# Nanobody swaps against a helix-turn-helix protein

The target is a helix-turn-helix domain-containing protein from Clavibacter, and the binder is a nanobody, numbered here sequentially along its chain.

Target sequence: MEKSELLSMKKAAQRLHRTERTIQRWINEDGMRFIWKGGRKMIRLDDLLLHYRRNLLANPSRGRAPSATR

Starting binder, the first baseline: QVQLQESGGGLVQAGGSLRLTCALSERTFRLLYLGWFRQPPGKEREFVASLGWKTGTTHYTDSVKGRFTISRDNAENTLYLQMNSLKTEDTAVYYCAAELDRSSDVDWGFQYWGQGTQVTVSS

Predicted complex (target, then binder):
Amino acid sequence: MEKSELLSMKKAAQRLHRTERTIQRWINEDGMRFIWKGGRKMIRLDDLLLHYRRNLLANPSRGRAPSATR
Amino acid sequence: QVQLQESGGGLVQAGGSLRLTCALSERTFRLLYLGWFRQPPGKEREFVASLGWKTGTTHYTDSVKGRFTISRDNAENTLYLQMNSLKTEDTAVYYCAAELDRSSDVDWGFQYWGQGTQVTVSS
């Protein structure tokens, strides 16, 4: 069993081509799961991707990320 | 700008209960998270519990689950930590902390801290 990568707010935003403000909104308004590490928010990749998929389903037009490898 | 002041600490026997209170200087509509941390003697400060302001989401470190409860009153100027079934390992200085939504899109997490209140659990 593999544990999902633990990401800082900055890395989570970078992974999805989103802002840290967006990640914060997912946490504080949408209830995305995260953990505290030394007073900083950390997000498991699996939790991040789960919420991202839910956000895409709710807002299809926002889900079109730039891709160099279509 | 926001000021946090803990109270309710003291000396208590193992198995006992204590209720910590954190007073916020004023009501703020930019509040994101409130939390409790503790620093045991000779150790680094560690996370205990947190409460999301809008969602009501709570988090607890494993060692306190089922024994500690974080809550707030309806007036929202006060955060509580109800501590039951206290153990000697719970001895620490307890800190209240707050995360506010500031003008910046960076530096998320707990930015404001109280001065701490001592909790001592005797065997």

All the structures and all the verdicts on binding below come from computation; none has been measured.

1. Suppose K54H in CDR2 and W108D in CDR3 were present together. Would this binder become a poorer binder of the target? Yes, a much poorer one is predicted, and the baseline stays as it is. In the baseline, the binder's K54 forms a salt bridge with the target's E29, while W108 lies against M9, E20, R21 and Q24 and its backbone hydrogen-bonds to R40. The model cannot place either new residue reliably. Aspartate lacks the broad aromatic surface of tryptophan, which may matter here, but the two swaps come together and neither can be blamed alone.

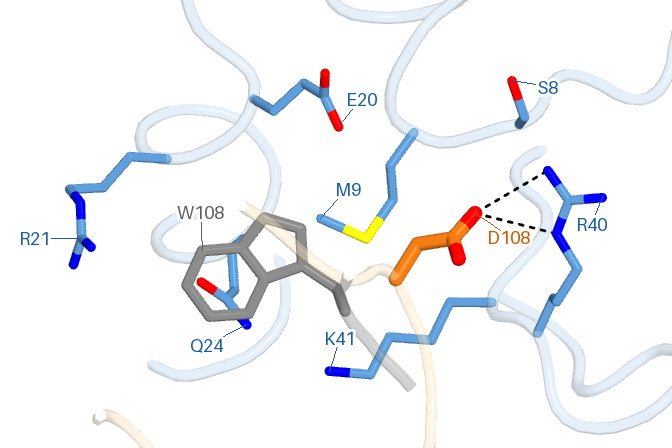
W108D with target residues M9, E20, R21, Q24 and R40 among those drawn; the old side chain is gray, the new one orange and the target blue. Each close-up shows one of several predicted models, with close polar atoms joined by dashes; the discussion ignores those that don't recur across predictions.

2. Could G109E, in CDR3, boost the affinity of the binder for the target? No, it is predicted to weaken binding by a wide margin, so the baseline is kept. G109 only brushes the target's W36 and G39. The new E109 reaches R40 and forms a salt bridge with it, and the binder's W108 gains a hydrogen bond to E20. Against that, the backbone of S104 loses its hydrogen bond to R21. A new salt bridge is evidently no guarantee of a better prediction; the bulk of a side chain where glycine had none may be the cost.

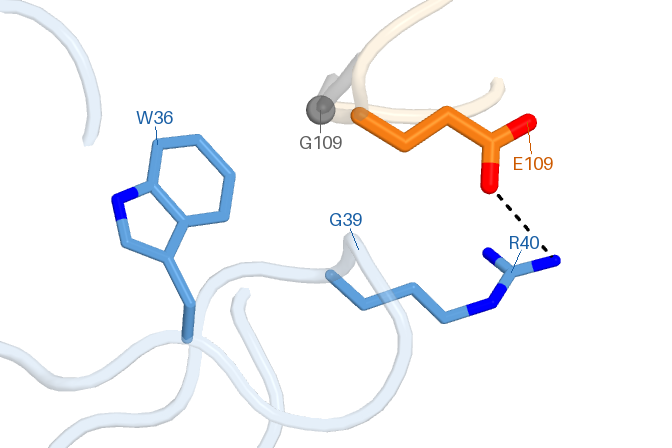
G109E beside target residues W36, G39 and R40.

3. Had the designers chosen G109R at that same position, would the binder have held onto the target more firmly? No, less firmly, according to the prediction, and the baseline is unchanged. R109 lies against the target's R40, placing two positive charges close together, and S104 again loses its backbone hydrogen bond to R21. Charge alone cannot explain both candidates, since glutamate suits R40 better yet is predicted to do even worse. Added bulk is a possible reason that fits both.

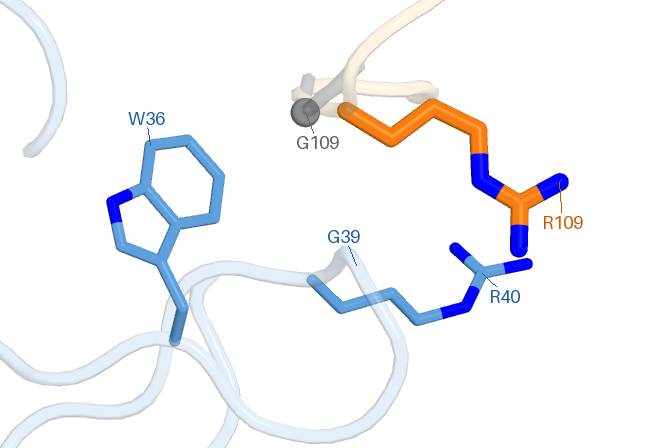
G109R beside target residues W36, G39 and R40.

4. Is F110N, in CDR3, tolerated without loss of affinity? No, a large loss is predicted, and the baseline stands. F110 rests on the target's W36 and G39, and its backbone pairs with that of G39 through a hydrogen bond. The model offers no trustworthy placement for N110. Asparagine is smaller and polar, so it probably makes a poor substitute for an aromatic ring facing W36.

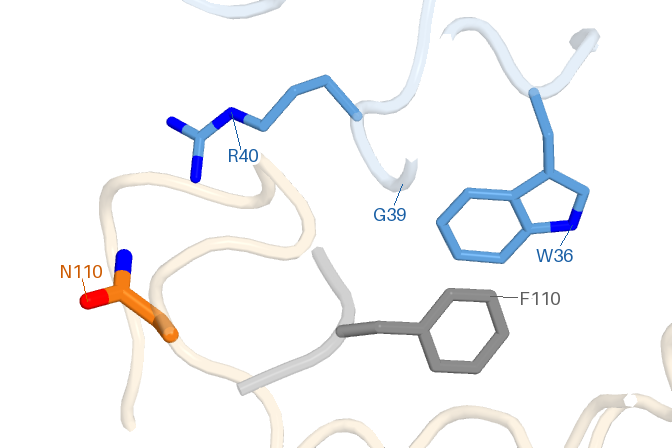
F110N, laid onto the baseline's pose, with target residues W36, G39 and R40.

5. Could you be kind and say whether, after D101Y and R102K in CDR3, the binder attaches to the target better than before? No, it is predicted to attach far less well, and neither swap is carried forward. D101 forms a salt bridge with the target's R21; Y101 keeps only a hydrogen bond to it. R102 has no lasting contact, whereas the backbone of K102 hydrogen-bonds to R21. Losing the negative charge opposite R21 is a likely part of the trouble, though the pairing leaves the share of each swap open.

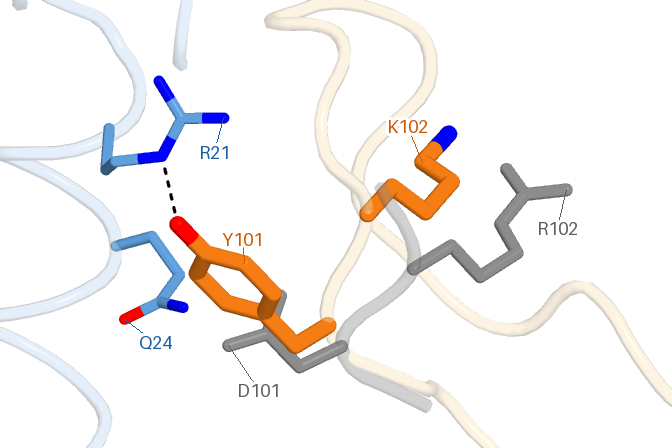
D101Y and R102K beside target residues R21 and Q24.

6. Suppose F110W were present. Would this binder become a poorer binder of the target? Yes, a much poorer one by prediction, so F110 remains in the baseline. The phenylalanine's contacts with the target's W36 and G39 give way to a tryptophan the model cannot position with confidence. This swap keeps an aromatic ring, so aromaticity alone is not enough; tryptophan may simply be too large for the space.

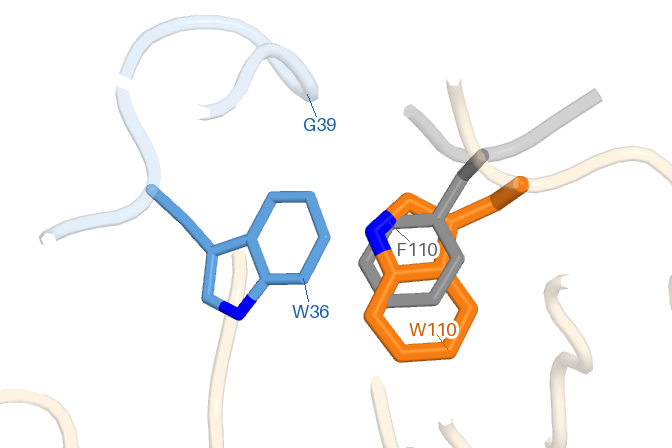
F110W beside target residues W36 and G39.

7. Could E99R, in CDR3, boost the affinity of the binder for the target? No, a severe loss of binding is predicted, and the baseline is kept. E99 forms a salt bridge with the target's K41. Arginine reverses the charge, and no dependable placement emerges for it. Repulsion between two positive side chains is the probable reason.

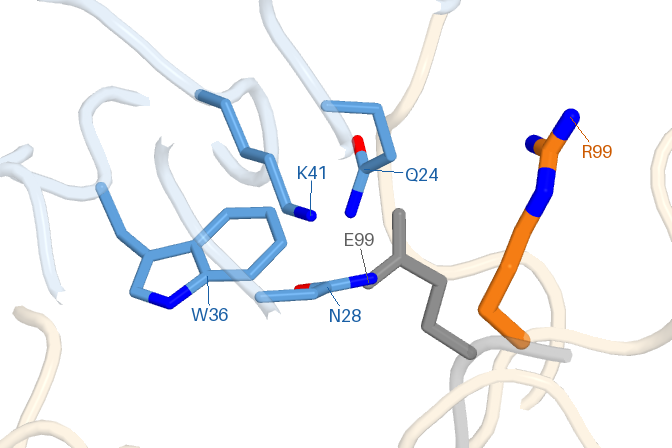
E99R with target residues Q24, N28, W36 and K41.

8. Had the designers chosen Y33L, in CDR1, would the binder have held onto the target more firmly? Yes, more firmly, the prediction says, and this candidate becomes the new baseline. Y33 packs against the target's F34 and W36; L33 sits against N28 instead, and the whole pose shifts. The binder's framework residues F37 and F47 now reach W36 and F34 respectively, and T55 gains a hydrogen bond to the backbone of E29. In exchange, L32 loses its packing on Q24, and S50 loses both its hydrogen bond and its packing on W36. The smaller side chain may let the framework settle closer.

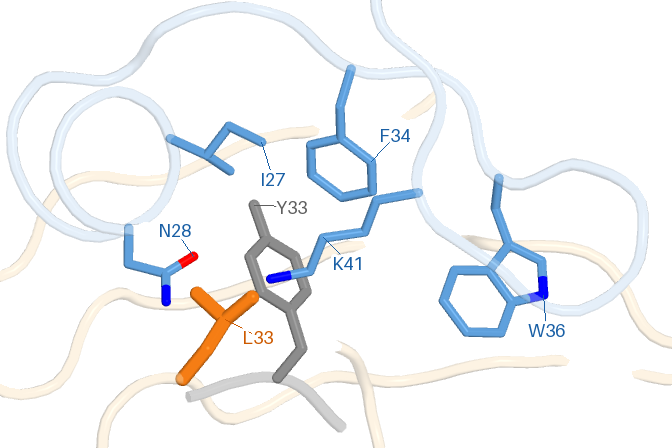
Y33L with target residues I27, N28, F34, W36 and K41.

9. Are L32Y in CDR1 and W108E in CDR3, made together on the L33 baseline, tolerated without loss of affinity? No, much affinity is predicted to be lost, and the baseline keeps L32 and W108. L32 now makes only slight contact with the target's Q24 and N28, while W108 still covers M9, E20, R21 and Q24. Neither replacement gets a reliable placement. As with aspartate earlier, a charged residue gives up tryptophan's wide aromatic surface, but once more the swap has a partner, so the cause stays uncertain.

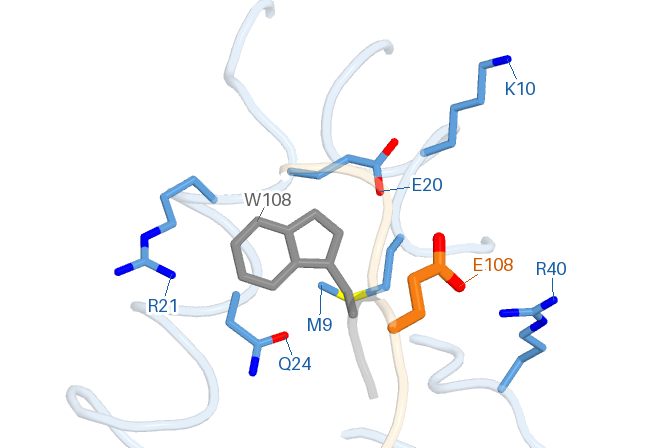
W108E with target residues M9, E20, R21, Q24 and R40 among those drawn.

10. Could you be kind and say whether, after G109A and F110L in CDR3, the binder attaches to the target better than before? No, it attaches far less well by prediction, and the baseline is retained. L110 still packs on the target's W36, as F110 does, and A109 grazes G39 where G109 grazes K41. Elsewhere, L32 regains Q24 and T57 gains a hydrogen bond to the backbone of E29, but T57 leaves G31 and E99 loses a hydrogen bond to N28. These mixed changes don't account for so large a drop, nor do they separate the two swaps.

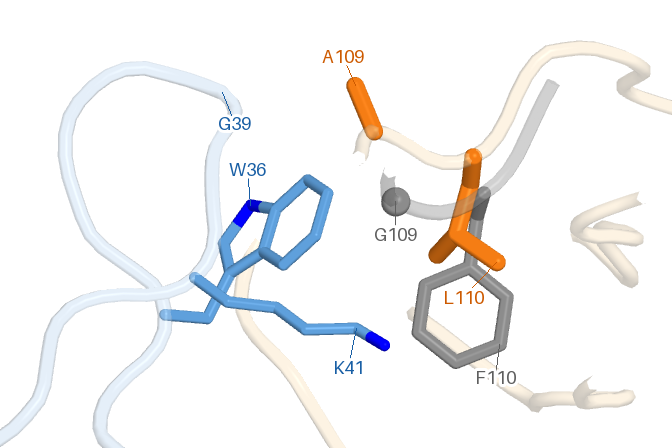
G109A and F110L beside target residues W36, G39 and K41.

11. Suppose L33A in CDR1 and D105G in CDR3 were present. Would this binder become a poorer binder of the target? No, a better one is predicted, and both swaps enter the baseline. L33 packs on the target's N28, which A33 only grazes; D105 grazes E20, and G105 makes no lasting contact. Meanwhile L32 packs on Q24, T57 hydrogen-bonds to the backbone of E29, and F110 adds K41 to its contacts, though T57 no longer packs on G31. Shrinking position 33 again may help, but this candidate alone cannot assign the credit.

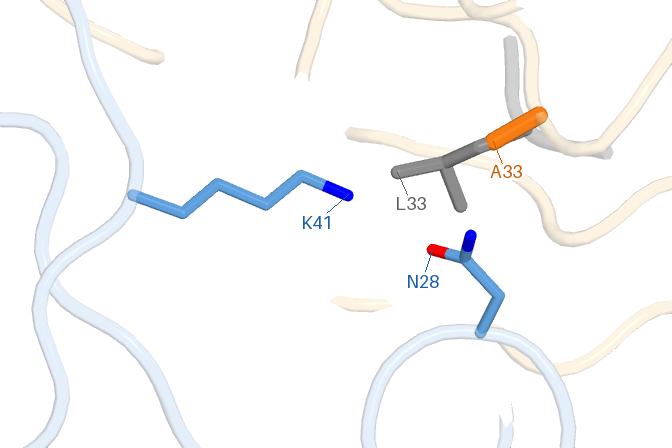
L33A beside target residues N28 and K41.

12. Could F110V boost the affinity of the binder for the target? No, weaker binding is predicted, and the baseline keeps its phenylalanine. F110 packs on the target's W36 and K41, while V110 has no lasting contact with either. The binder's W113 also loses its packing on W36. Valine is probably too small to fill the place of the aromatic ring.

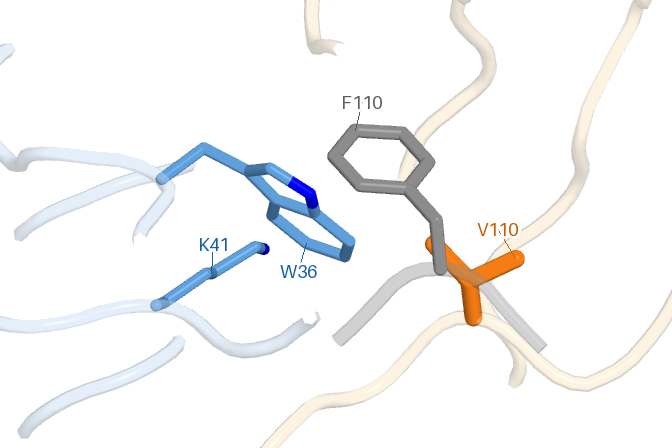
F110V beside target residues W36 and K41.

13. Had the designers chosen T55E, in CDR2, would the binder have held onto the target more firmly? No, far less firmly by prediction, so T55 stays in the baseline. T55 packs on the target's E29 and hydrogen-bonds to its backbone. E55 still lies against E29 but loses that bond, and the binder's K54 and T57 lose their packing on E29 too. W113 also comes away from W36. Two negative charges side by side are a likely reason.

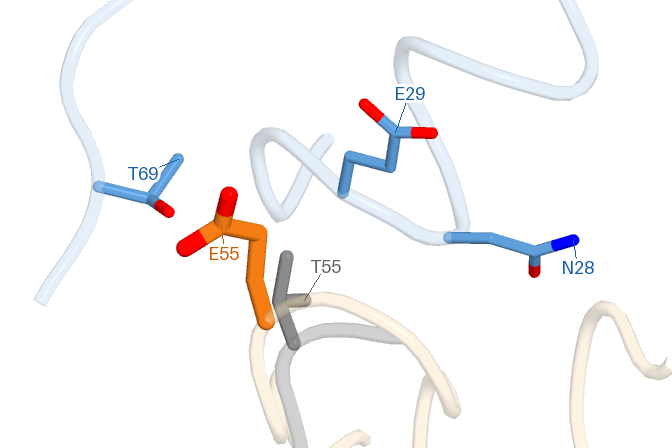
T55E with target residues N28, E29 and T69.

14. Are L32F in CDR1 and T57S in CDR2 tolerated without loss of affinity? No, a large loss is predicted, and neither is kept in the baseline. F32 holds the target's Q24 and adds R25 and N28, so it gains contact. S57 keeps the hydrogen bond to the backbone of E29 but loses threonine's packing there. E99 gains a hydrogen bond to Q24, while F110 loses K41 and W113 loses W36. More contact at position 32 clearly doesn't rescue the candidate, but which swap does the harm is unknown.

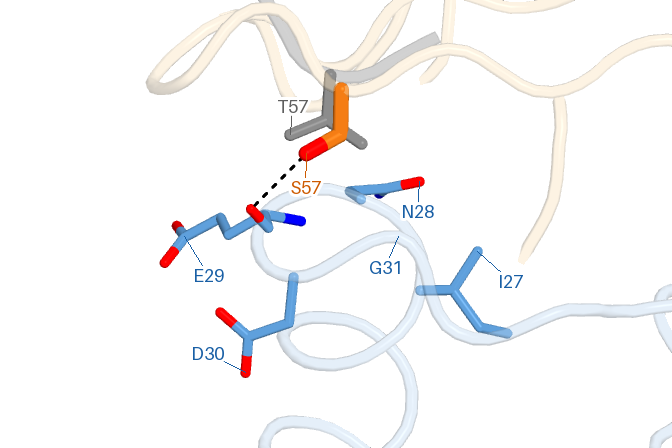
T57S with target residues I27, N28, E29, D30 and G31.

15. Could you be kind and say whether, after G105D in CDR3, the binder attaches to the target better than before? No, about as before, the prediction says, and the baseline keeps G105. The glycine has no lasting contact, and D105 merely grazes the target's E20. This swap undoes one half of the pair in trial 11 at little cost, so most of that earlier gain probably comes from L33A.

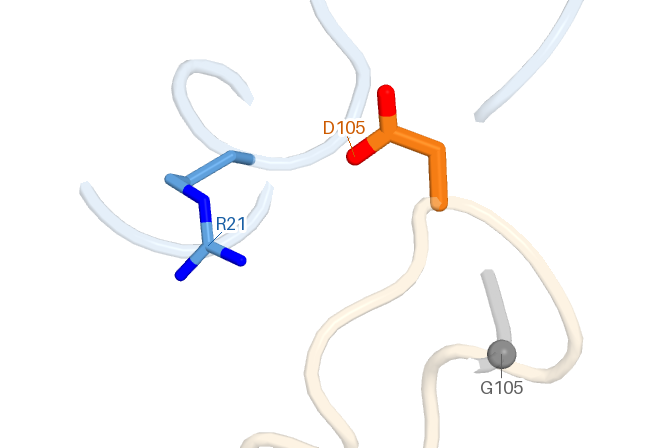
G105D, with the old binder laid onto the new pose, beside target residue R21.

16. Suppose T57D, in CDR2, were present. Would this binder become a poorer binder of the target? Yes, a much poorer one is expected, and the baseline is unchanged. T57 packs on the target's E29 and hydrogen-bonds to its backbone; D57 has no placement the model can vouch for. A negative charge near E29 is likely unwelcome, as it seems to be at position 55.

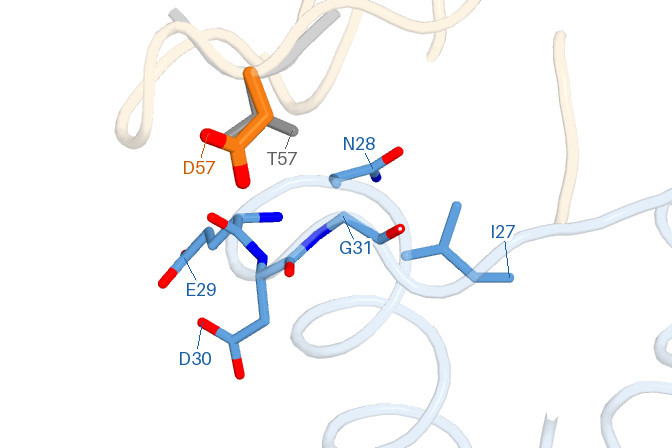
T57D, laid onto the baseline's pose, with target residues I27, N28, E29, D30 and G31.

The best candidate overall is the one from trial 11, which carries Y33A and D105G relative to the start and is predicted to bind better than it.

Final binder: QVQLQESGGGLVQAGGSLRLTCALSERTFRLLALGWFRQPPGKEREFVASLGWKTGTTHYTDSVKGRFTISRDNAENTLYLQMNSLKTEDTAVYYCAAELDRSSGVDWGFQYWGQGTQVTVSS

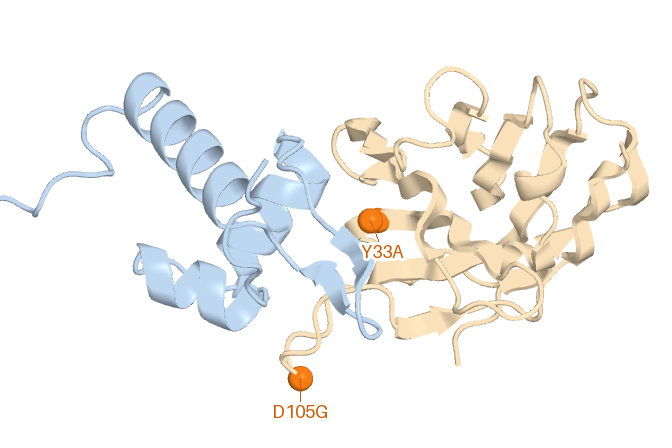
The whole final complex, with the target in pale blue, the binder in pale orange and the side chains that differ from the start as orange spheres.

What does this target want from a binder? The predictions favor a phenylalanine at 110, set against the target's W36: asparagine, tryptophan and valine all do worse there, and leucine fails in a pair. Next to it, position 109 is best left as glycine, since both charged replacements lose and alanine fares badly alongside F110L. Position 33 favors a small side chain, with the framework's F37 and F47 covering W36 and F34.

Charge should complement the target. E99 faces K41, and reversing its charge is predicted to be costly; D101 faces R21, and its loss probably hurts, though it was tested only alongside R102K. Near E29, threonines at 55 and 57 suit the surface, and acidic residues there are best avoided. W108 probably needs to stay a broad aromatic, although both acidic replacements came with a second swap. Position 105 appears free to vary between aspartate and glycine.